The surface this nanobody covers is a mostly helical patch near the C-terminus of its target, a phosphopantetheine attachment domain protein from Corynebacterium. Small alanine and glycine residues lie beside aromatic side chains there, with several acidic groups around them.

Target sequence: MADGQDFAAQLRAALGREEHEDKPAATDTYGELARLITQVAGVEEPAREDRLEDVGITSLNLIELTVRAEERFKVRFDEGTAAAFETVGEVADYIDTRTEKQ

Starting nanobody (VHH): QVQLVESGGALVQPGGSLRLSCAASGRTSSIVVVRWYRQAPGKEREWVAYIYIGPSVPLYEDSVKGRFTISRDDARNTVYLQMNSLKPEDTAVYYCAALTRVGGTYETYWGQGTQVTVSS

A model of the two together, with the target as the first chain:
């Protein structure tokens, strides 16, 4: 017997909070990438300015992040490029540039 | 080892244009990304534009999009920053930096900087 009220209420509150903060949330490349980073490294809401290493992306889980991003965004990262990224926003901007040509 | 030399900085009027050069020598085939930064007096260094060498992908900081273009001339081992519609807030020392990869080792090399001044 599932009553679901806590989950649904939490979801509505999250959506309402986004509107009140007027924060672009969720469907752009940055938002999708931020969710992938959370899944891989456990950090909450990485900011564009955050350095990947500071949000818990190490050389090991960079491979996992790269694979997930390639699949989600339909882009390819060569080894040198992936290793050169410093911030979350840099990765999102790179993906946007590449997806304009798909 | 890579050496970088910036050039092209000058005094220009608002609305004017400049082209900066970042000439690389040494182990230039090891360069994976070239970055332009700038630093205005009393401010922290900030990024301007990057170019990833393998895929030839440029990125731009929001305040320069549409005005600045990064490009490359592989025969001269040089990366350019074309700056159009210059504004007084673009006044800064501009630095290029190159991230290299040799084996599994990454190192960053910096140029000495070139002064850009936009003033009436």
């Amino acid at each position: 017997m599932a009553d679901g009220q806590d989950f649904a209420a939490q979801l509505r509150a999250a959506l309402g909070r986004e509107e009140h903060e007027d924060k672009p949330a969720a469907t752009d490349t940055y938002g999708e990438l931020a969710r992938l980073i959370t899944q891989v490294a456990g950090v909450e809401e990485p900011a564009r300015e955050d350095r990947l290493e500071d949000v818990g992306i190490t050389s090991l889980n960079l491979i996992e992040l790269t694979v997930r991003a390639e699949e989600r965004f339909k882009v390819r990262f060569d080894e040198g490029t992936a290793a050169a990224f410093e911030t979350v926003g840099e990765v999102a901007d790179y993906i946007d540039t590449r997806t304009e040509k798909q | 080892q890579v050496q970088l030399v910036e050039s092209g900085g000058a005094l220009v009027q608002p609305g004017g244009s400049l082209r900066l050069s970042c000439a690389a020598s040494g182990r230039t085939s090891s360069i994976v990304v070239v970055r332009w930064y700038r630093q205005a007096p009393g401010k922290e260094r900030e990024w301007v534009a990057y170019i990833y060498i393998g895929p030839s992908v440029p990125l731009y900081e929001d305040s320069v999009k549409g005005r600045f273009t990064i490009s490359r001339d592989d025969a001269r081992n040089t990366v350019y920053l074309q700056m159009n519609s210059l504004k007084p807030e673009d006044t800064a020392v501009y630095y290029c930096a190159a991230l290299t990869r040799v084996g599994g080792t990454y190192e960053t090399y910096w140029g000495q900087g070139t002064q850009v001044t936009v003033s009436s």

All structures here are computed, and every statement about binding rests on a prediction for the interface, not a measurement. Numbering runs sequentially along each chain and follows no antibody scheme. Each round makes a mutation in the parent sequence, meaning the best design so far.

What happens with Y to F at position 52? This CDR2 tyrosine rests against target T81, A84, F85 and Y94 and hydrogen-bonds to E90. Predicted binding is weaker, so the parent sequence stays. The variant has no reliable pose, but phenylalanine lacks the hydroxyl, which suggests that the bond to E90 matters.

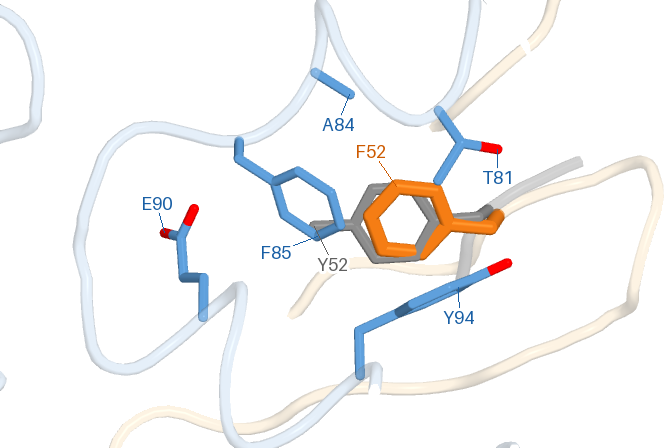
Y to F at position 52, with the old side chain gray, the new one orange, and target T81, A84, F85, E90 and Y94 blue. Throughout, dashed lines are the polar contacts of just the one model drawn; the text goes by what most predictions agree on, which may be fewer bonds.

How does P to Y at position 55 fare, given that this CDR2 proline lies against target Y94? Predicted binding is far weaker, and proline is kept. No trustworthy pose emerges. The loop may depend on proline's rigid backbone, or may lack room for a large ring.

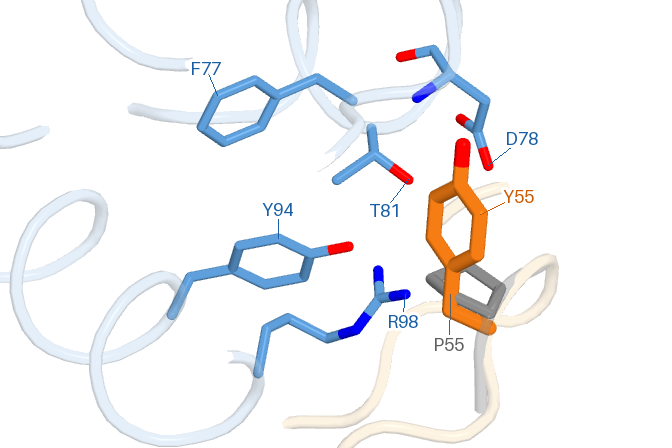
P to Y at position 55, overlaid on the parent pose with target F77, D78, T81, Y94 and R98.

What about Y to F at position 106, where the CDR3 tyrosine contacts target A83? The mutation weakens predicted binding and is dropped. The variant cannot be placed with confidence, and the tyrosine shows no hydrogen bond to the target, so the contacts leave the loss unexplained.

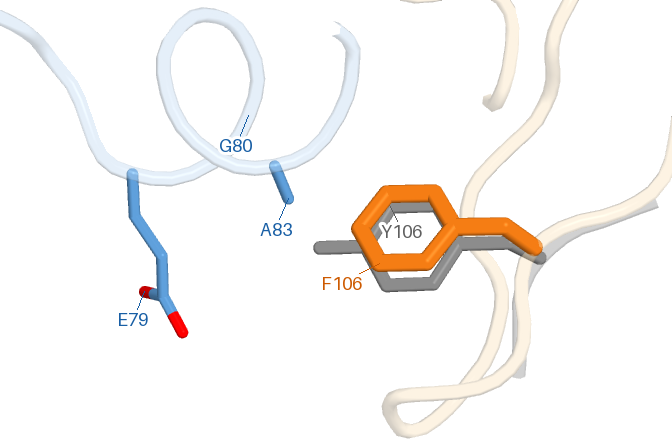
Y to F at position 106, overlaid on the parent pose with target E79, G80 and A83.

What does Y to S at position 52 do? It replaces the binder ring that meets target T81, A84, F85 and Y94 and bonds to E90. Binding is predicted to be much weaker, and tyrosine stays. The pose is uncertain, but serine is probably too short either to fill the ring's space or to reach E90.

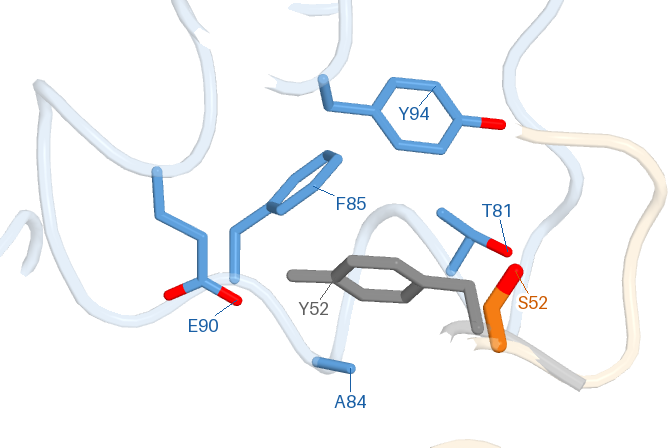
Y to S at position 52, overlaid on the parent pose with target T81, A84, F85, E90 and Y94.

What follows from Y to V at position 106, the binder's contact with target A83? Predicted binding becomes far weaker, leaving the parent sequence unchanged. With no dependable pose, one can only infer that the tyrosine is useful alongside the present CDR3 neighbours.

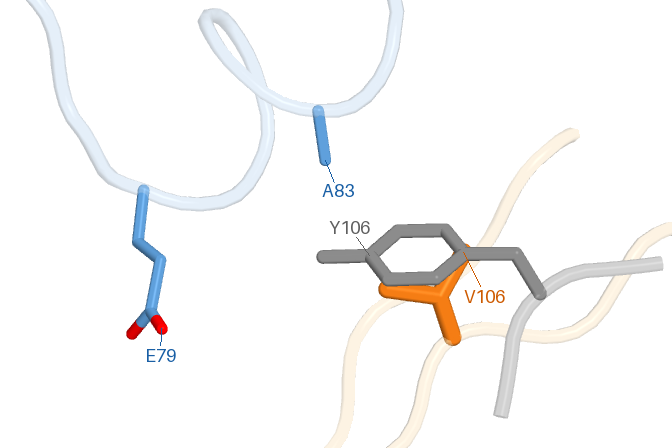
Y to V at position 106, with target E79 and A83.

How does the design respond to L to V at position 59? The CDR2 leucine leans on target D93 and Y94. This round gives much weaker predicted binding, so leucine remains. The variant's placement is unreliable, though the shorter valine plausibly falls short of that helix.

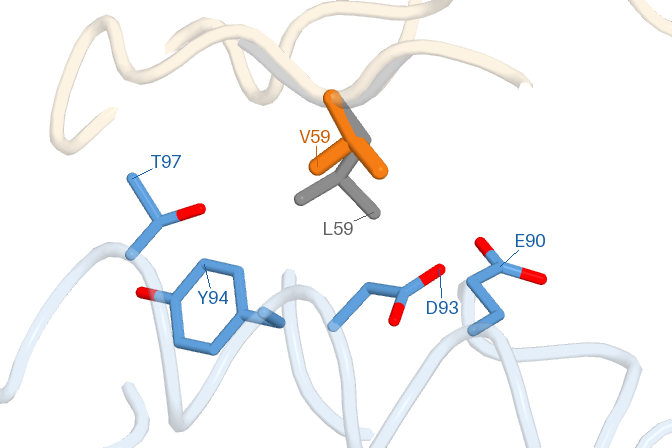
L to V at position 59, overlaid on the parent pose with target E90, D93, Y94 and T97.

And Y to A at position 52, where the tyrosine touches target T81, A84, F85, Y94 and E90? Predicted binding is far weaker, and the mutation is discarded. There is no convincing pose, but a methyl group presumably supplies neither the broad packing nor the hydrogen bond.

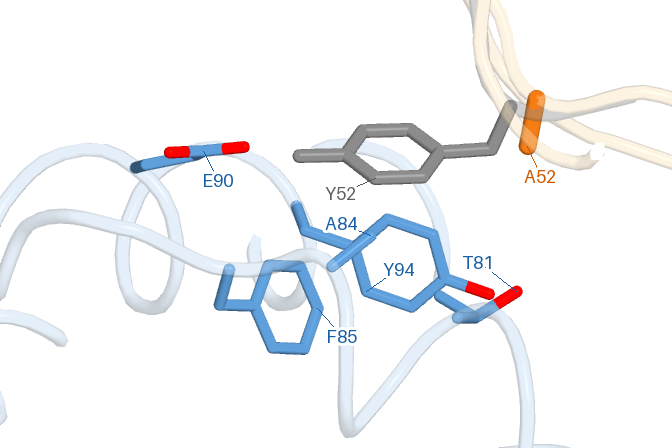
Y to A at position 52, overlaid on the parent pose with target T81, A84, F85, E90 and Y94.

What comes of V to I at position 34, a CDR1 residue without consistent target contact? The prediction is weaker binding, so valine stays. No reliable pose offers an explanation. The extra methyl group might disturb the nanobody's own packing.

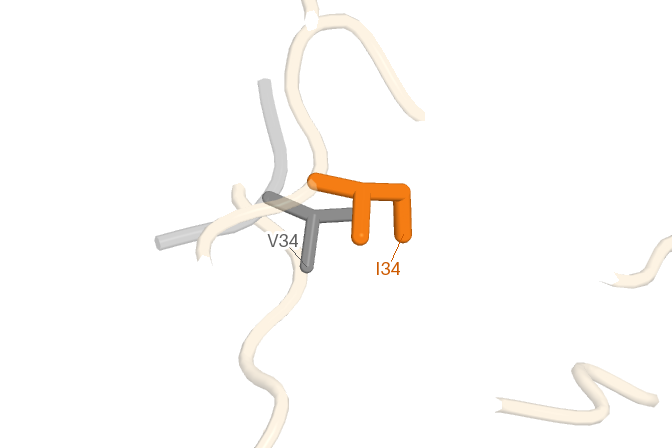
V to I at position 34, with no target residue near enough to draw.

How does Y to M at position 52 compare? The parent's ring again sits against target T81, A84, F85 and Y94, with its hydroxyl on E90. Much weaker predicted binding keeps tyrosine in place. Although the pose is unresolved, the substitutions here together suggest that hydrophobic bulk is insufficient and that ring and hydroxyl both contribute.

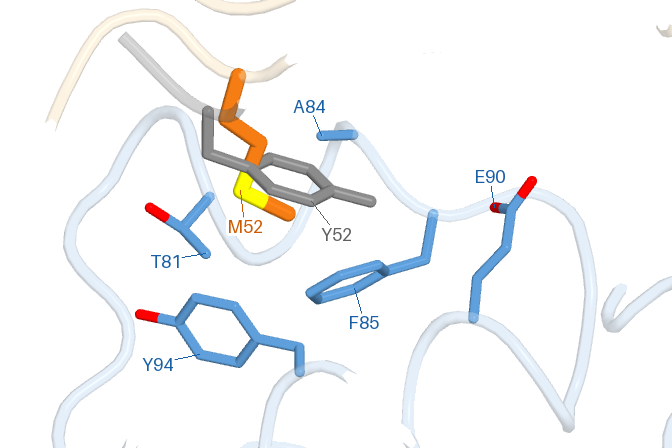
Y to M at position 52, with target T81, A84, F85, E90 and Y94.

What is the effect of P to T at position 58, where the CDR2 proline only grazes target T97? Predicted binding is about the same, and the parent sequence is retained. Threonine also just brushes T97, so this marginal position seems to accept another small residue.

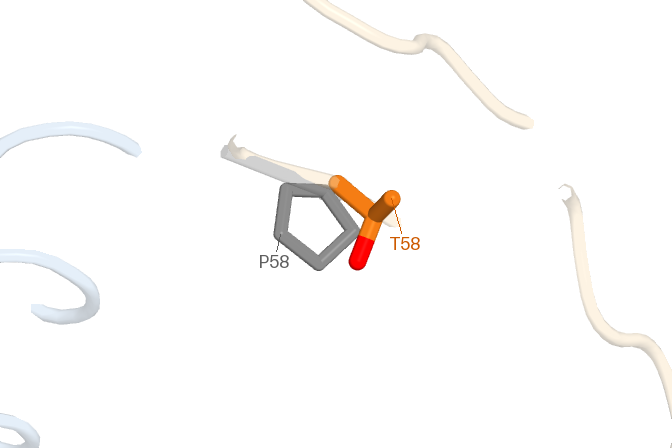
P to T at position 58, with no target residue near enough to draw.

What happens with L to K at position 99, a CDR3 leucine resting on target A84? Predicted binding is far stronger, and the variant becomes the parent sequence. Lysine keeps the A84 contact and adds a hydrogen bond to the backbone of target A83, although binder R35 loses its salt bridge to target E86. Lysine's carbon chain likely stands in for leucine, while its charged tip suits an exposed carbonyl in acidic surroundings.

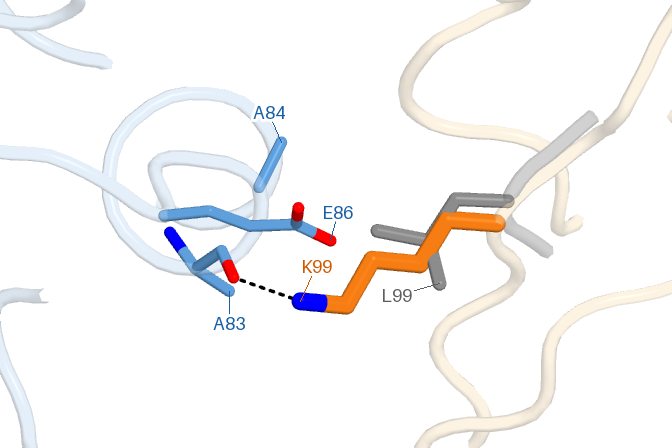
L to K at position 99, with target A83, A84 and E86.

How does P to Y at position 58 play out, with the proline still skimming target T97? Binding is predicted to be far weaker, so proline stays. Tyrosine makes hardly any contact with T97 either. Binder R35 regains its bridge to target E86, but binder P55 loses contact with target Y94, suggesting that a bulky residue distorts CDR2 where a small one does not.

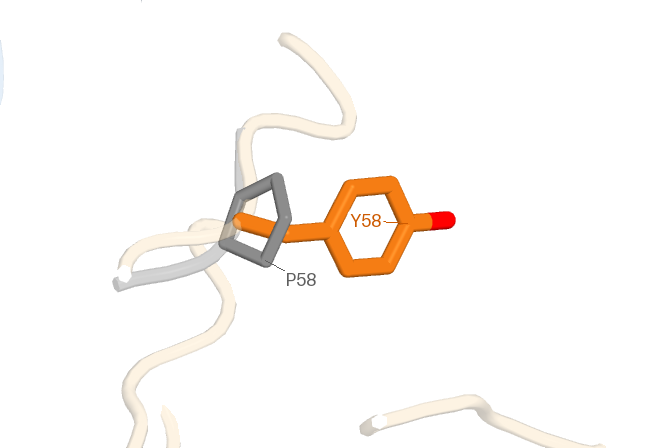
P to Y at position 58, with no target residue near enough to draw.

What does R to Y at position 101 bring, given that this CDR3 arginine forms a salt bridge with target E79? Predicted binding is stronger, and Y101 joins K99 in the parent sequence. Tyrosine hydrogen-bonds to E79 and lies against both E79 and A83, while binder Y106 comes away from A83. A polar bond combined with ring packing appears to serve better than the charge pair.

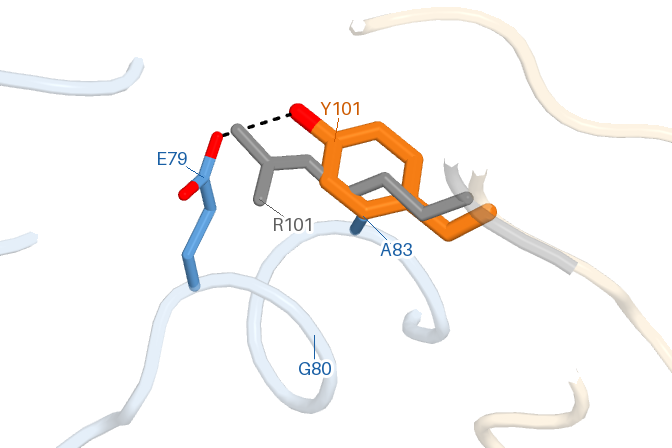
R to Y at position 101, with target E79, G80 and A83.

What about Y to W at position 101, where tyrosine bonds to target E79 and covers E79 and A83? Predicted binding is essentially unchanged, and tyrosine is retained. Tryptophan makes the same contacts, probably because it too combines a flat ring with a hydrogen-bond donor.

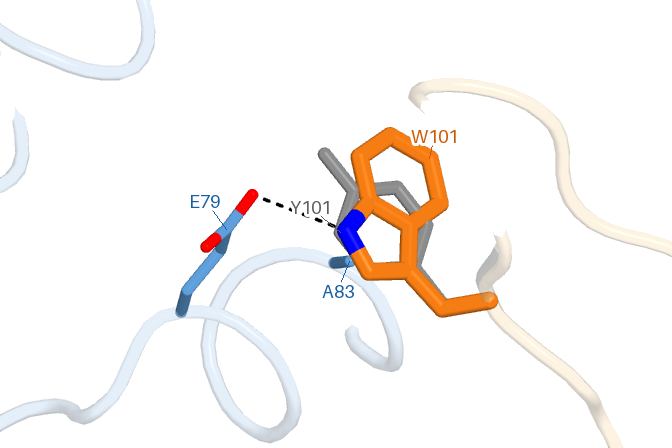
Y to W at position 101, with the parent overlaid on the variant's pose beside target E79 and A83.

How does Y to N at position 101 fare, replacing that same partner of target E79 and A83? Predicted binding weakens, so tyrosine stays. Asparagine makes no lasting target contact, and binder Y106 returns to A83. The amide can donate a hydrogen bond, but it likely lacks the reach and surface of the rings.

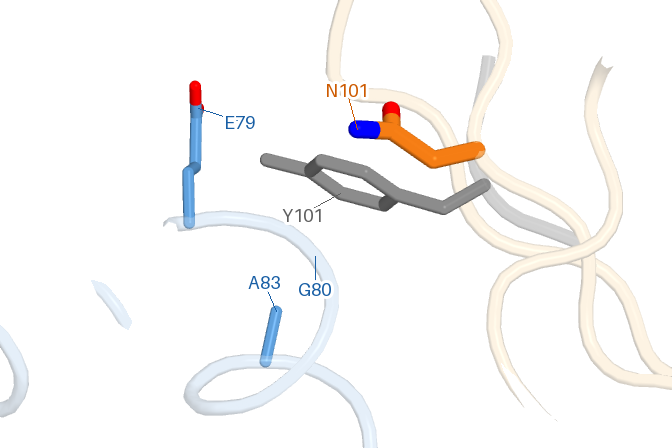
Y to N at position 101, with target E79, G80 and A83.

What does Y to V at position 106 do in the current parent sequence, where the tyrosine only brushes target E53? Predicted binding is stronger, and the mutation is carried forward. Valine settles against target A83. Binder R35 recovers its salt bridge to target E86, binder K99 gains contact with E86, and binder Y101 reaches target G80. In exchange, K99 loses its hydrogen bond to the A83 backbone, and binder Y52 loses packing against target A84 and E90 while keeping its hydrogen bond.

The same mutation gives far weaker predicted binding in the starting design. Perhaps, with K99 and Y101 present and a ring already covering A83, a compact side chain fits better at 106. Neither neighbour is tested separately with valine, so neither alone can be credited with the reversal.

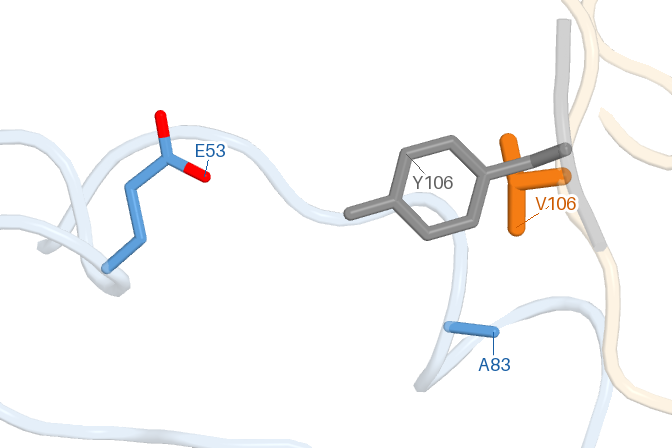
Y to V at position 106, with target E53 and A83.

The best design overall carries L to K at position 99, R to Y at position 101 and Y to V at position 106. Its predicted binding is far stronger than that of the start, and its interface is modelled with confidence.

Its sequence: QVQLVESGGALVQPGGSLRLSCAASGRTSSIVVVRWYRQAPGKEREWVAYIYIGPSVPLYEDSVKGRFTISRDDARNTVYLQMNSLKPEDTAVYYCAAKTYVGGTVETYWGQGTQVTVSS

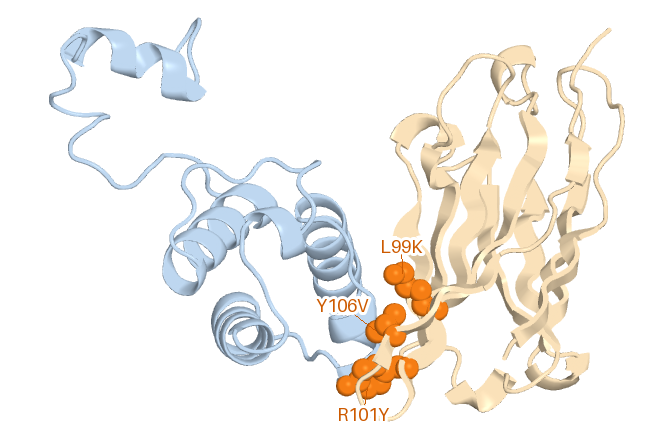
The whole final complex, with the target pale blue, the binder pale orange and the side chains that differ from the start as orange spheres.

Against this target, the predictions favor a binder anchored by tyrosine at 52, with its ring against target T81, F85 and Y94 and its hydroxyl on E90. Around it, binder P55, V57 and L59 cover the helix bearing target Y94, and binder Y50 meets E90. The acidic groups suit positive partners: binder R35 pairs with target E86 and E90, and lysine at 99 pairs with E86 while resting on A84. Position 101 does best with an aromatic hydrogen-bond donor, tyrosine or tryptophan, facing target E79. Binder valines at 32, 33 and 106 meet the small target residues G80, A84 and A83 respectively, though valine at 106 is favored only in the design that already has K99 and Y101.

The predictions argue against replacing binder Y52, shortening L59, enlarging V34, putting a large ring at 55 or 58, or using a short polar residue at 101. They also favor judging each CDR3 side chain together with its neighbours.